User: How does a nanobody grip a site where greasy helix side chains lie among charged ones? The target is a PAS domain-containing protein from Oceanospirillaceae.

Target sequence: MTQFEDFEALIGNANVGIHCVDKNGYIIYANAQELETLGYQRDEYIGHHVSEFEVEEGSLQQLMFLLNSMSTLENYPYKVKGKNGIKHIVFHSSIYQKEGEFVHTRCFGNEVDPAIFEVYQRLLAQ

Starting nanobody: DVQLQESGGGSVQAGGSLTLSCTASGLIARYSLLGWYRQAPGKERELIATITYDGDAIYKDSVQGRFIITRDNTGDNTKSTVTLQMNRLKPEDTAVYYCNTYNLRTFKYTWGQGTRVTVSS

Predicted starting complex, target first:
């Protein structure tokens, strides 16, 4: 039976940004698209705390509150500090748990034009 | 599998007006934005206006107050028409204008063929 490619290679070649954040807020994984979108080298992003990339004060706290309360977020607009400026990201995020304990997040994101980002913000507020 | 058909481009003197039109067929209307981008020579394509199914419009600052985007949907959601009324045109508005759809749930963009607008001083 033919097996499909290694799972990590499959995720690493996705045209969507993917990253994972551990229970302490540290980025433990990012695929190539995530790094390219934000403009970081691996050592500038992986191993760093997510608060280093917060743009609007309180936005990370609100994101963390919602994700922990609902376990998933869909089409969630979030600004991220990229190497060369603010990036407008719309993402889906979920929590991976093992034996009932939080292990890390799974975040999948796409950069959008600022005007499209505003549409997502208006839809979220409804 | 959205098909876009654009019309309305052309040449006009500064201060004049033009109306662009685009028909989108095969659209999932409630979750798709319709909009207009433009690309001037040597520049990147930029979003100038977008509009939701329910008529909520968002504009680039440089066209706010001069351009008006409107959307008309069929009741069966198989066709939408988006119109861009461009008033008080300036030479810097010279560009190829692209009709566009964007699906808010799949993140998929589709593009029209483009229509040229030339504004002479």
């Amino acid at each position: 039976m033919t097996q499909f490619e290694d799972f990590e290679a499959l995720i690493g070649n996705a045209n969507v940004g993917i990253h994972c954040v551990d229970k302490n807020g540290y980025i433990i994984y990012a695929n190539a698209q995530e790094l390219e979108t934000l403009g970081y080298q691996r050592d500038e992003y992986i191993g760093h705390h997510v608060s280093e990339f917060e743009v609007e004060e309180g936005s990370l706290q609100q994101l963390m509150f919602l994700l922990n309360s609902m376990s998933t977020l869909e089409n969630y607009p979030y600004k991220v500090k990229g190497k060369n400026g603010i990036k407008h990201i719309v993402f889906h995020s979920s929590i991976y748990q093992k034996e009932g304990e939080f292990v890390h997040t799974r975040c999948f994101g796409n950069e959008v034009d600022p005007a499209i980002f505003e549409v997502y913000q208006r839809l979220l507020a409804q | 599998d959205v098909q876009l058909q654009e019309s309305g481009g052309g040449s006009v003197q500064a201060g004049g007006s033009l109306t662009l039109s685009c028909t989108a067929s095969g659209l999932i209307a409630r979750y798709s934005l319709l909009g207009w981008y433009r690309q001037a020579p040597g520049k990147e394509r930029e979003l100038i206006a977008t509009i939701t199914y329910d008529g909520d419009a968002i504009y680039k600052d440089s066209v706010q107050g001069r351009f008006i985007i409107t959307r008309d949907n069929t009741g069966d959601n198989t066709k939408s028409t988006v119109t861009l009324q461009m008033n008080r045109l300036k030479p810097e508005d010279t560009a190829v204008y692209y009709c566009n759809t964007y699906n808010l749930r799949t993140f998929k963009y589709t593009w029209g063929q483009g229509t040229r607008v030339t504004v002479s001083s």

Model: It has to cover nonpolar surface without stranding polar groups away from water. The target's helix offers Ala115, Ile116, Val119 and Tyr120 beside charged Glu118 and Arg122, with Val90 and Asn110 on nearby strands. All structures and binding changes here are computed predictions, not measurements. Numbering is sequential along each chain rather than by an antibody scheme, and the starting nanobody is our first baseline.

User: Would leucine in place of the binder's Tyr102, in CDR3, bind better or worse than the baseline?

Model: Far worse, by prediction. Tyr102 packs against the target's Ile116 and Tyr120 and hydrogen-bonds to the latter. The mutant has no reliable pose, so the cause is uncertain, but leucine lacks both the ring and the hydroxyl.

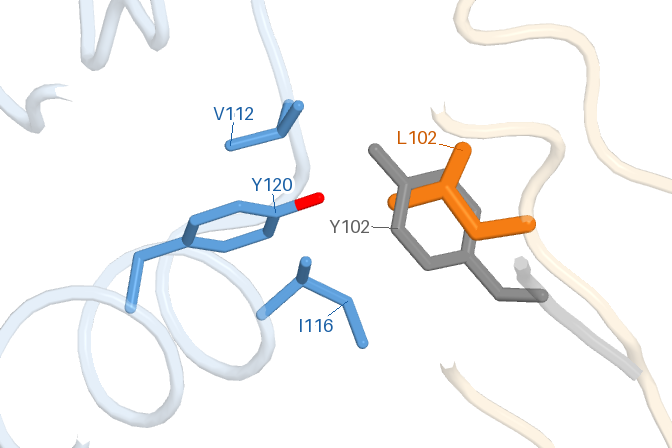
Leucine in place of Tyr102 near target Val112, Ile116 and Tyr120, with the old side chain gray, the new one orange and target residues blue. These views use one predicted model apiece and draw its polar contacts as dashes; the description keeps to bonds found in a majority of the models.

User: Is serine in place of Arg30, in CDR1, better, worse or the same?

Model: Better, in the prediction, so this mutant becomes the baseline. Neither side chain makes lasting contact with the target, and the contacts leave the gain unexplained.

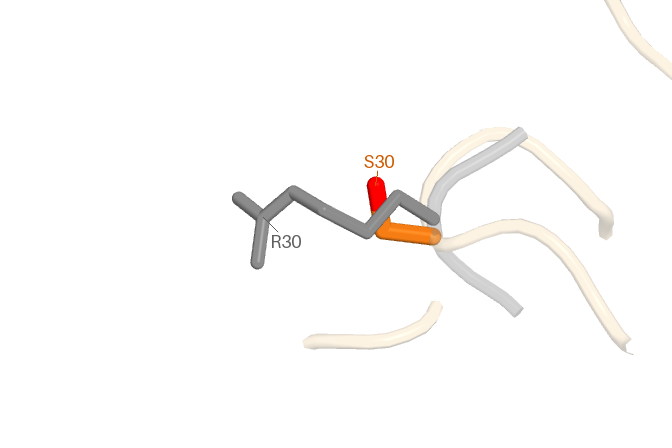
Serine in place of Arg30, with no target residue close enough to draw.

User: Does leucine in place of Tyr109, in CDR3, cost us anything?

Model: Yes, predicted binding falls. Tyr109 rests against the target's Ile116, while leucine finds no steady partner. It is probably too short to span the gap.

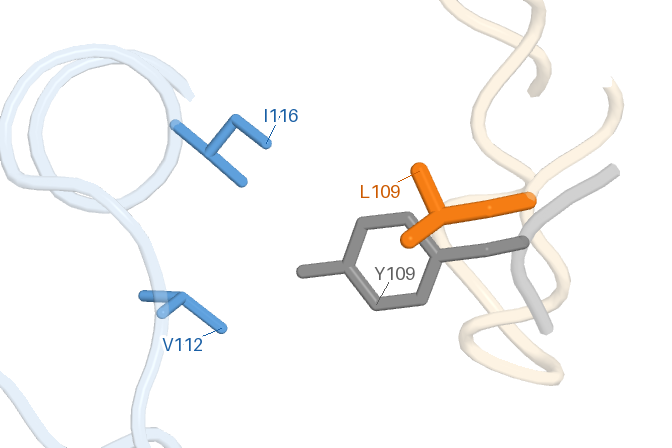
Leucine in place of Tyr109, with target Val112 and Ile116.

User: Does phenylalanine in place of Tyr102 undermine what the baseline does well?

Model: No, it is predicted to build on it, and Phe102 joins Ser30 in the baseline. The hydrogen bond goes, but the ring still lies against the target's Ile116 and Tyr120, and the binder's Phe107 picks up target Val112. Given the leucine result, the ring seems to be what matters. The hydroxyl may not repay the cost of leaving water.

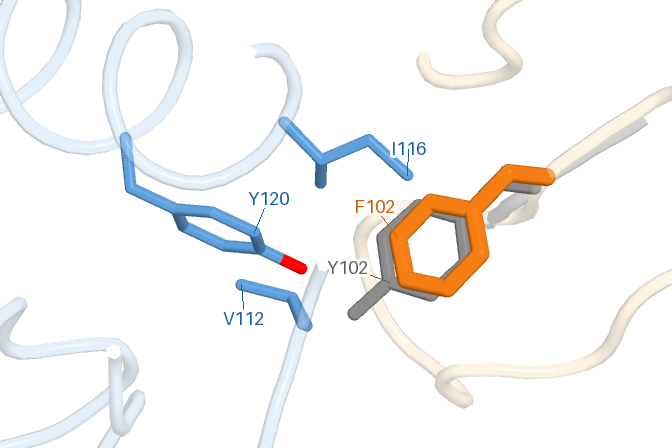
Phenylalanine in place of Tyr102, with target Val112, Ile116 and Tyr120.

User: Would asparagine in place of Phe107, in CDR3, bind better or worse?

Model: Much worse, as modelled. Phe107 covers the target's Val90, Asn110, Val112 and Tyr120. Asparagine trades that packing for hydrogen bonds to Asn110 and Tyr120. Elsewhere, the binder's Tyr109 gains a hydrogen bond to target Asp113, and its Thr52 loses target Val119. The new bonds apparently cannot make up for the lost nonpolar cover.

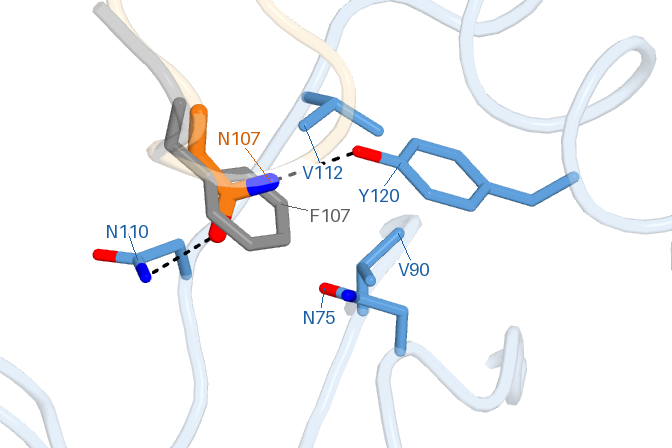
Asparagine in place of Phe107, with target Asn75, Val90, Asn110, Val112 and Tyr120.

User: Is isoleucine in place of Phe102 better, worse or the same?

Model: Predicted binding is far worse. Phenylalanine's fit against the target's Ile116 and Tyr120 gives way to no dependable pose. Leucine and isoleucine are both greasy, so this position seems to need a flat aromatic face as well.

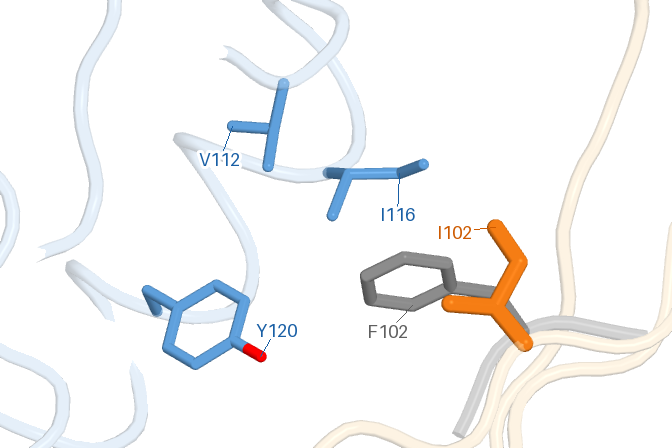
Isoleucine in place of Phe102, with target Val112, Ile116 and Tyr120.

User: Is there a cost to glutamate in place of Asp56, in CDR2?

Model: No, predicted binding roughly holds, and the baseline keeps Asp56. Aspartate only grazes the target's Arg122, whereas the longer glutamate forms a salt bridge with it. Water competes for charges, which may be why the pairing earns so little.

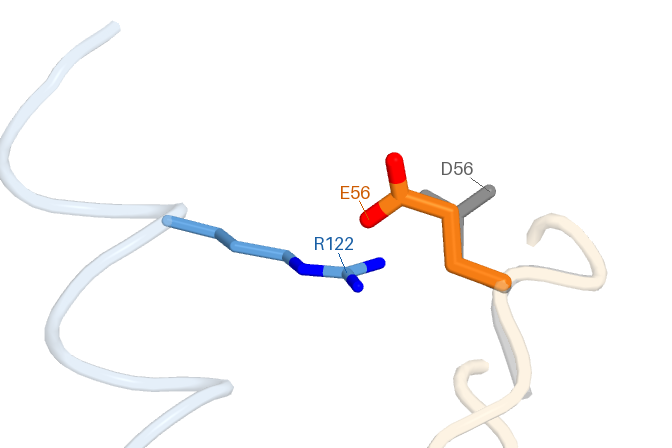
Glutamate in place of Asp56, with target Arg122.

User: Does isoleucine in place of Asn103, in CDR3, undermine the baseline?

Model: Yes, severely, in the prediction. Asn103 has no persistent target contact, yet the mutant has no trustworthy pose. Contacts do not explain this, though asparagine may help shape the loop between the binder's Phe102 and Leu104.

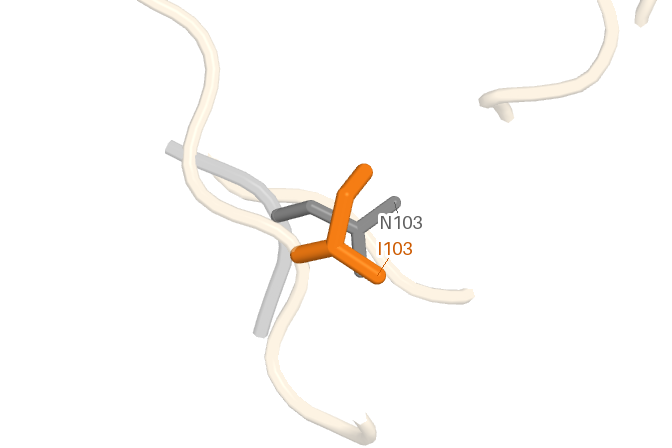
Isoleucine in place of Asn103, with no target residue near enough to show.

User: Would tyrosine in place of Leu104, in CDR3, bind better or worse?

Model: It is expected to bind far worse. Leu104 packs against the target's Val119 and Tyr120, with a backbone hydrogen bond to Tyr120. Tyrosine preserves the Tyr120 contacts but swaps Val119 for Leu123. That modest shift hardly explains the drop, though the larger side chain may fit poorly.

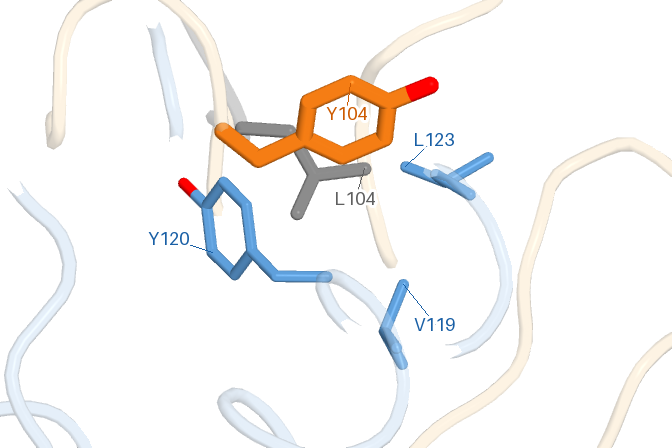
Tyrosine in place of Leu104, with target Val119, Tyr120 and Leu123.

User: Is histidine in place of Leu33, in CDR1, better, worse or the same?

Model: Far worse, by prediction. Leu33 nestles against the target's Ile116 and Val119, and the mutant cannot be placed with confidence. A rigid, polar ring is plausibly a poor match for those branched hydrocarbons.

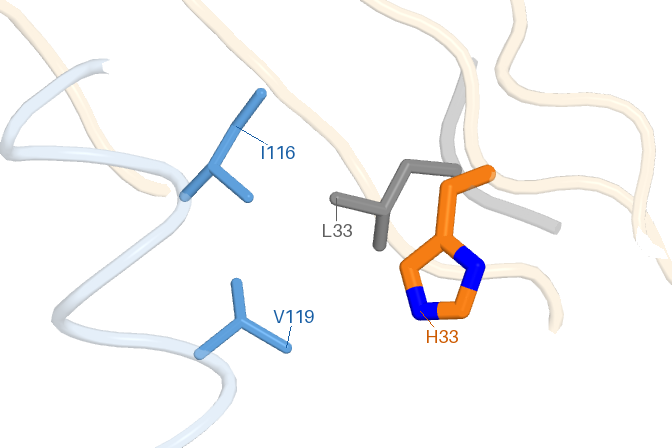
Histidine in place of Leu33, laid onto the earlier design's pose, with target Ile116 and Val119.

User: With Ser30 and Phe102 now present, does leucine in place of Tyr109 cost us anything?

Model: Yes, and this time the predicted loss is large. Contact with the target's Ile116 again disappears, which supports the idea that this position needs tyrosine's reach.

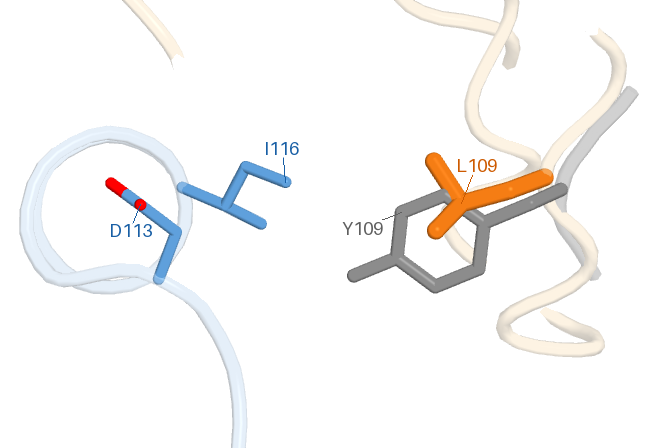
Leucine in place of Tyr109, with target Asp113 and Ile116.

User: Does isoleucine in place of Thr50, in CDR2, undermine the baseline?

Model: No, it improves predicted binding, and Ile50 enters the baseline. Threonine touches the target's Ala115, while isoleucine also reaches Ile116. It keeps threonine's branched shape and offers more hydrocarbon, which likely suits this nonpolar patch. The gain comes even though the binder's Leu47 loses target Ile116 and its Leu104 loses target Val119.

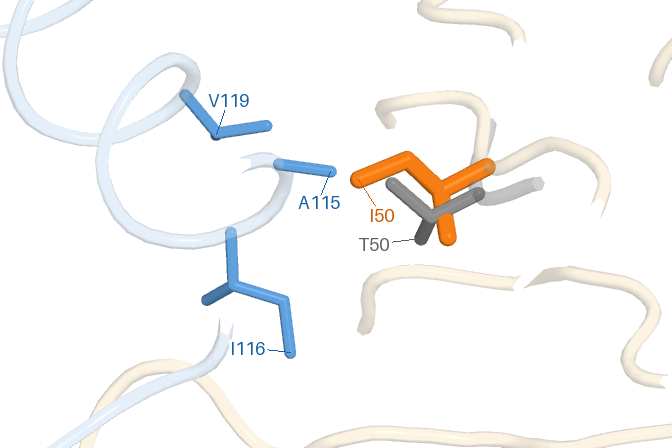
Isoleucine in place of Thr50, with target Ala115, Ile116 and Val119.

User: Would phenylalanine in place of Ile58, in CDR2, bind better or worse?

Model: Neither; the prediction is about level, so Ile58 stays. Both side chains lie against the target's Glu118 and Arg122, but the ring exchanges Ala115 for Val119. The binder's Leu47 and Leu104 regain their lost contacts and its Asp56 forms a salt bridge with target Arg122, while its Tyr109 slips off target Ile116. These shifts seem to cancel.

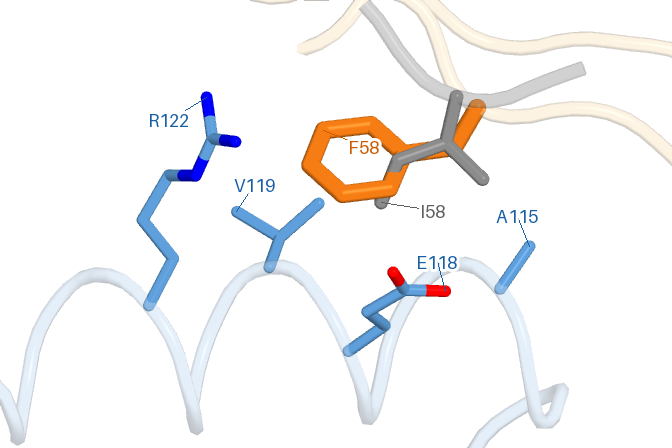
Phenylalanine in place of Ile58, with target Ala115, Glu118, Val119 and Arg122.

User: Is arginine in place of Leu104 better, worse or the same?

Model: Much worse, as computed. Leucine holds the target's Tyr120 through packing and its backbone hydrogen bond, while the mutant yields no credible pose. Together with tyrosine, this suggests that longer, more polar side chains fit badly here.

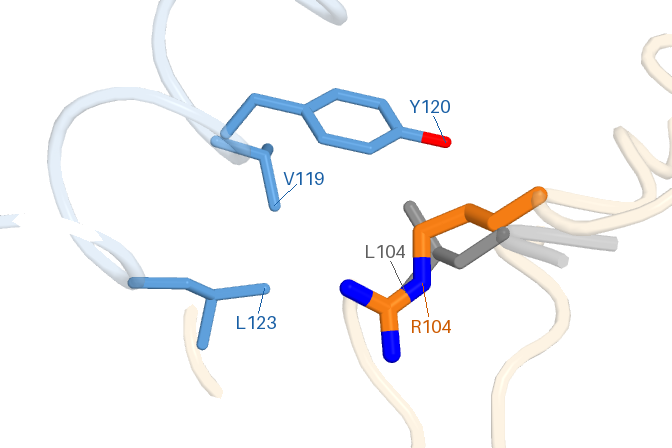
Arginine in place of Leu104, with target Val119, Tyr120 and Leu123.

User: Does phenylalanine in place of Leu33 cost us anything?

Model: Yes, a great deal of predicted binding. Leucine's seat on the target's Ile116 and Val119 gives way to an uncertain pose. Phenylalanine is nonpolar, so polarity alone cannot explain both ring replacements. Size or shape is the likelier problem.

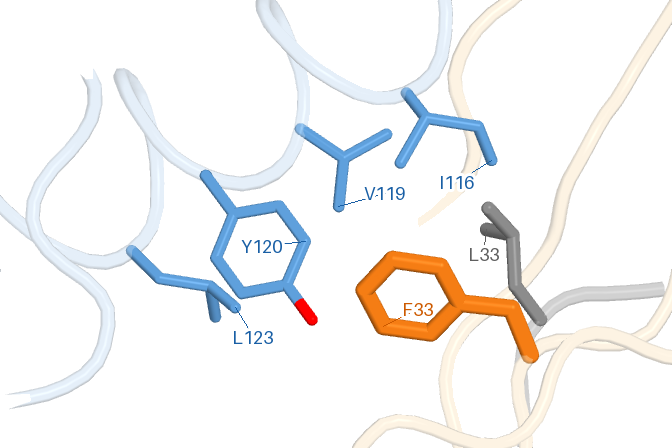
Phenylalanine in place of Leu33, with target Ile116, Val119, Tyr120 and Leu123.

User: Does arginine in place of Ala57, in CDR2, undermine the baseline?

Model: No, it is predicted to keep pace, and Ala57 stays. Either residue merely brushes the target's Arg122, so the added charge probably points into water. The binder's Leu47 and Leu104 recover target Ile116 and Val119, respectively, without clear benefit.

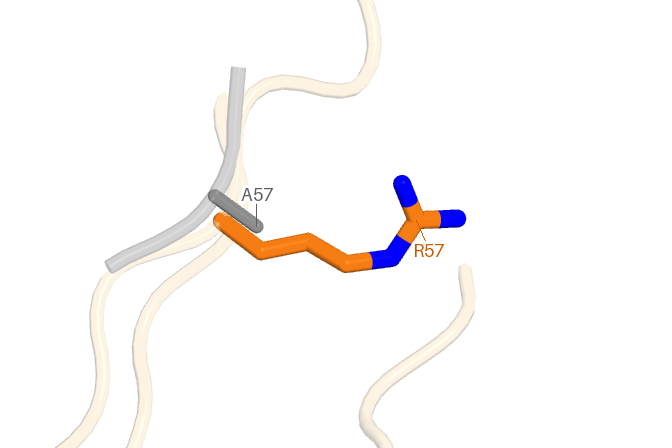
Arginine in place of Ala57, with no target residue within drawing range.

User: Which design comes out best overall?

Model: The one carrying Ser30, Ile50 and Phe102. It is predicted to bind far better than the start, though its modelled interface is only moderately certain.

Final nanobody: DVQLQESGGGSVQAGGSLTLSCTASGLIASYSLLGWYRQAPGKERELIAIITYDGDAIYKDSVQGRFIITRDNTGDNTKSTVTLQMNRLKPEDTAVYYCNTFNLRTFKYTWGQGTRVTVSS

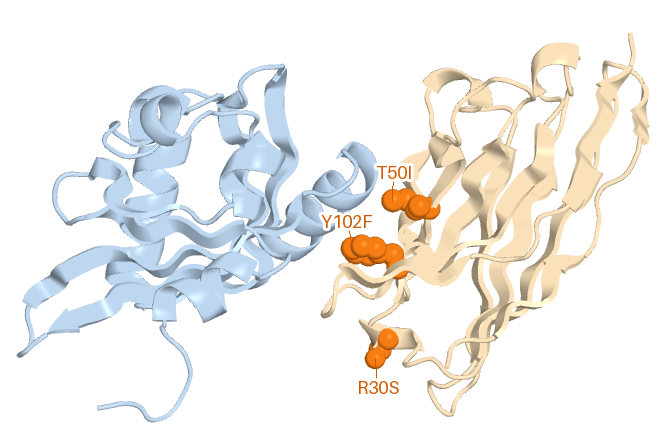
The whole final complex, with the target pale blue, the binder pale orange and side chains that differ from the start as orange spheres.

User: What does this target want from a binder?

Model: The predictions favor closely fitted nonpolar cover over the target's Ala115, Ile116, Val119 and Tyr120. On the binder, that means leucine at 33 and 104, isoleucine at 50, and an aromatic ring at 102, preferably phenylalanine. They also favor Phe107 spreading onto the target's strands and Tyr109 reaching target Ile116. Away from the contacts, they prefer serine to arginine at 30 and asparagine to isoleucine at 103.

Binder positions 56 to 58, near the target's Arg122, tolerate the replacements tried without a predicted gain. The predictions argue against rings at 33, long polar side chains at 104, aliphatic ones at 102 or 109, and trading the packing at 107 for hydrogen bonds.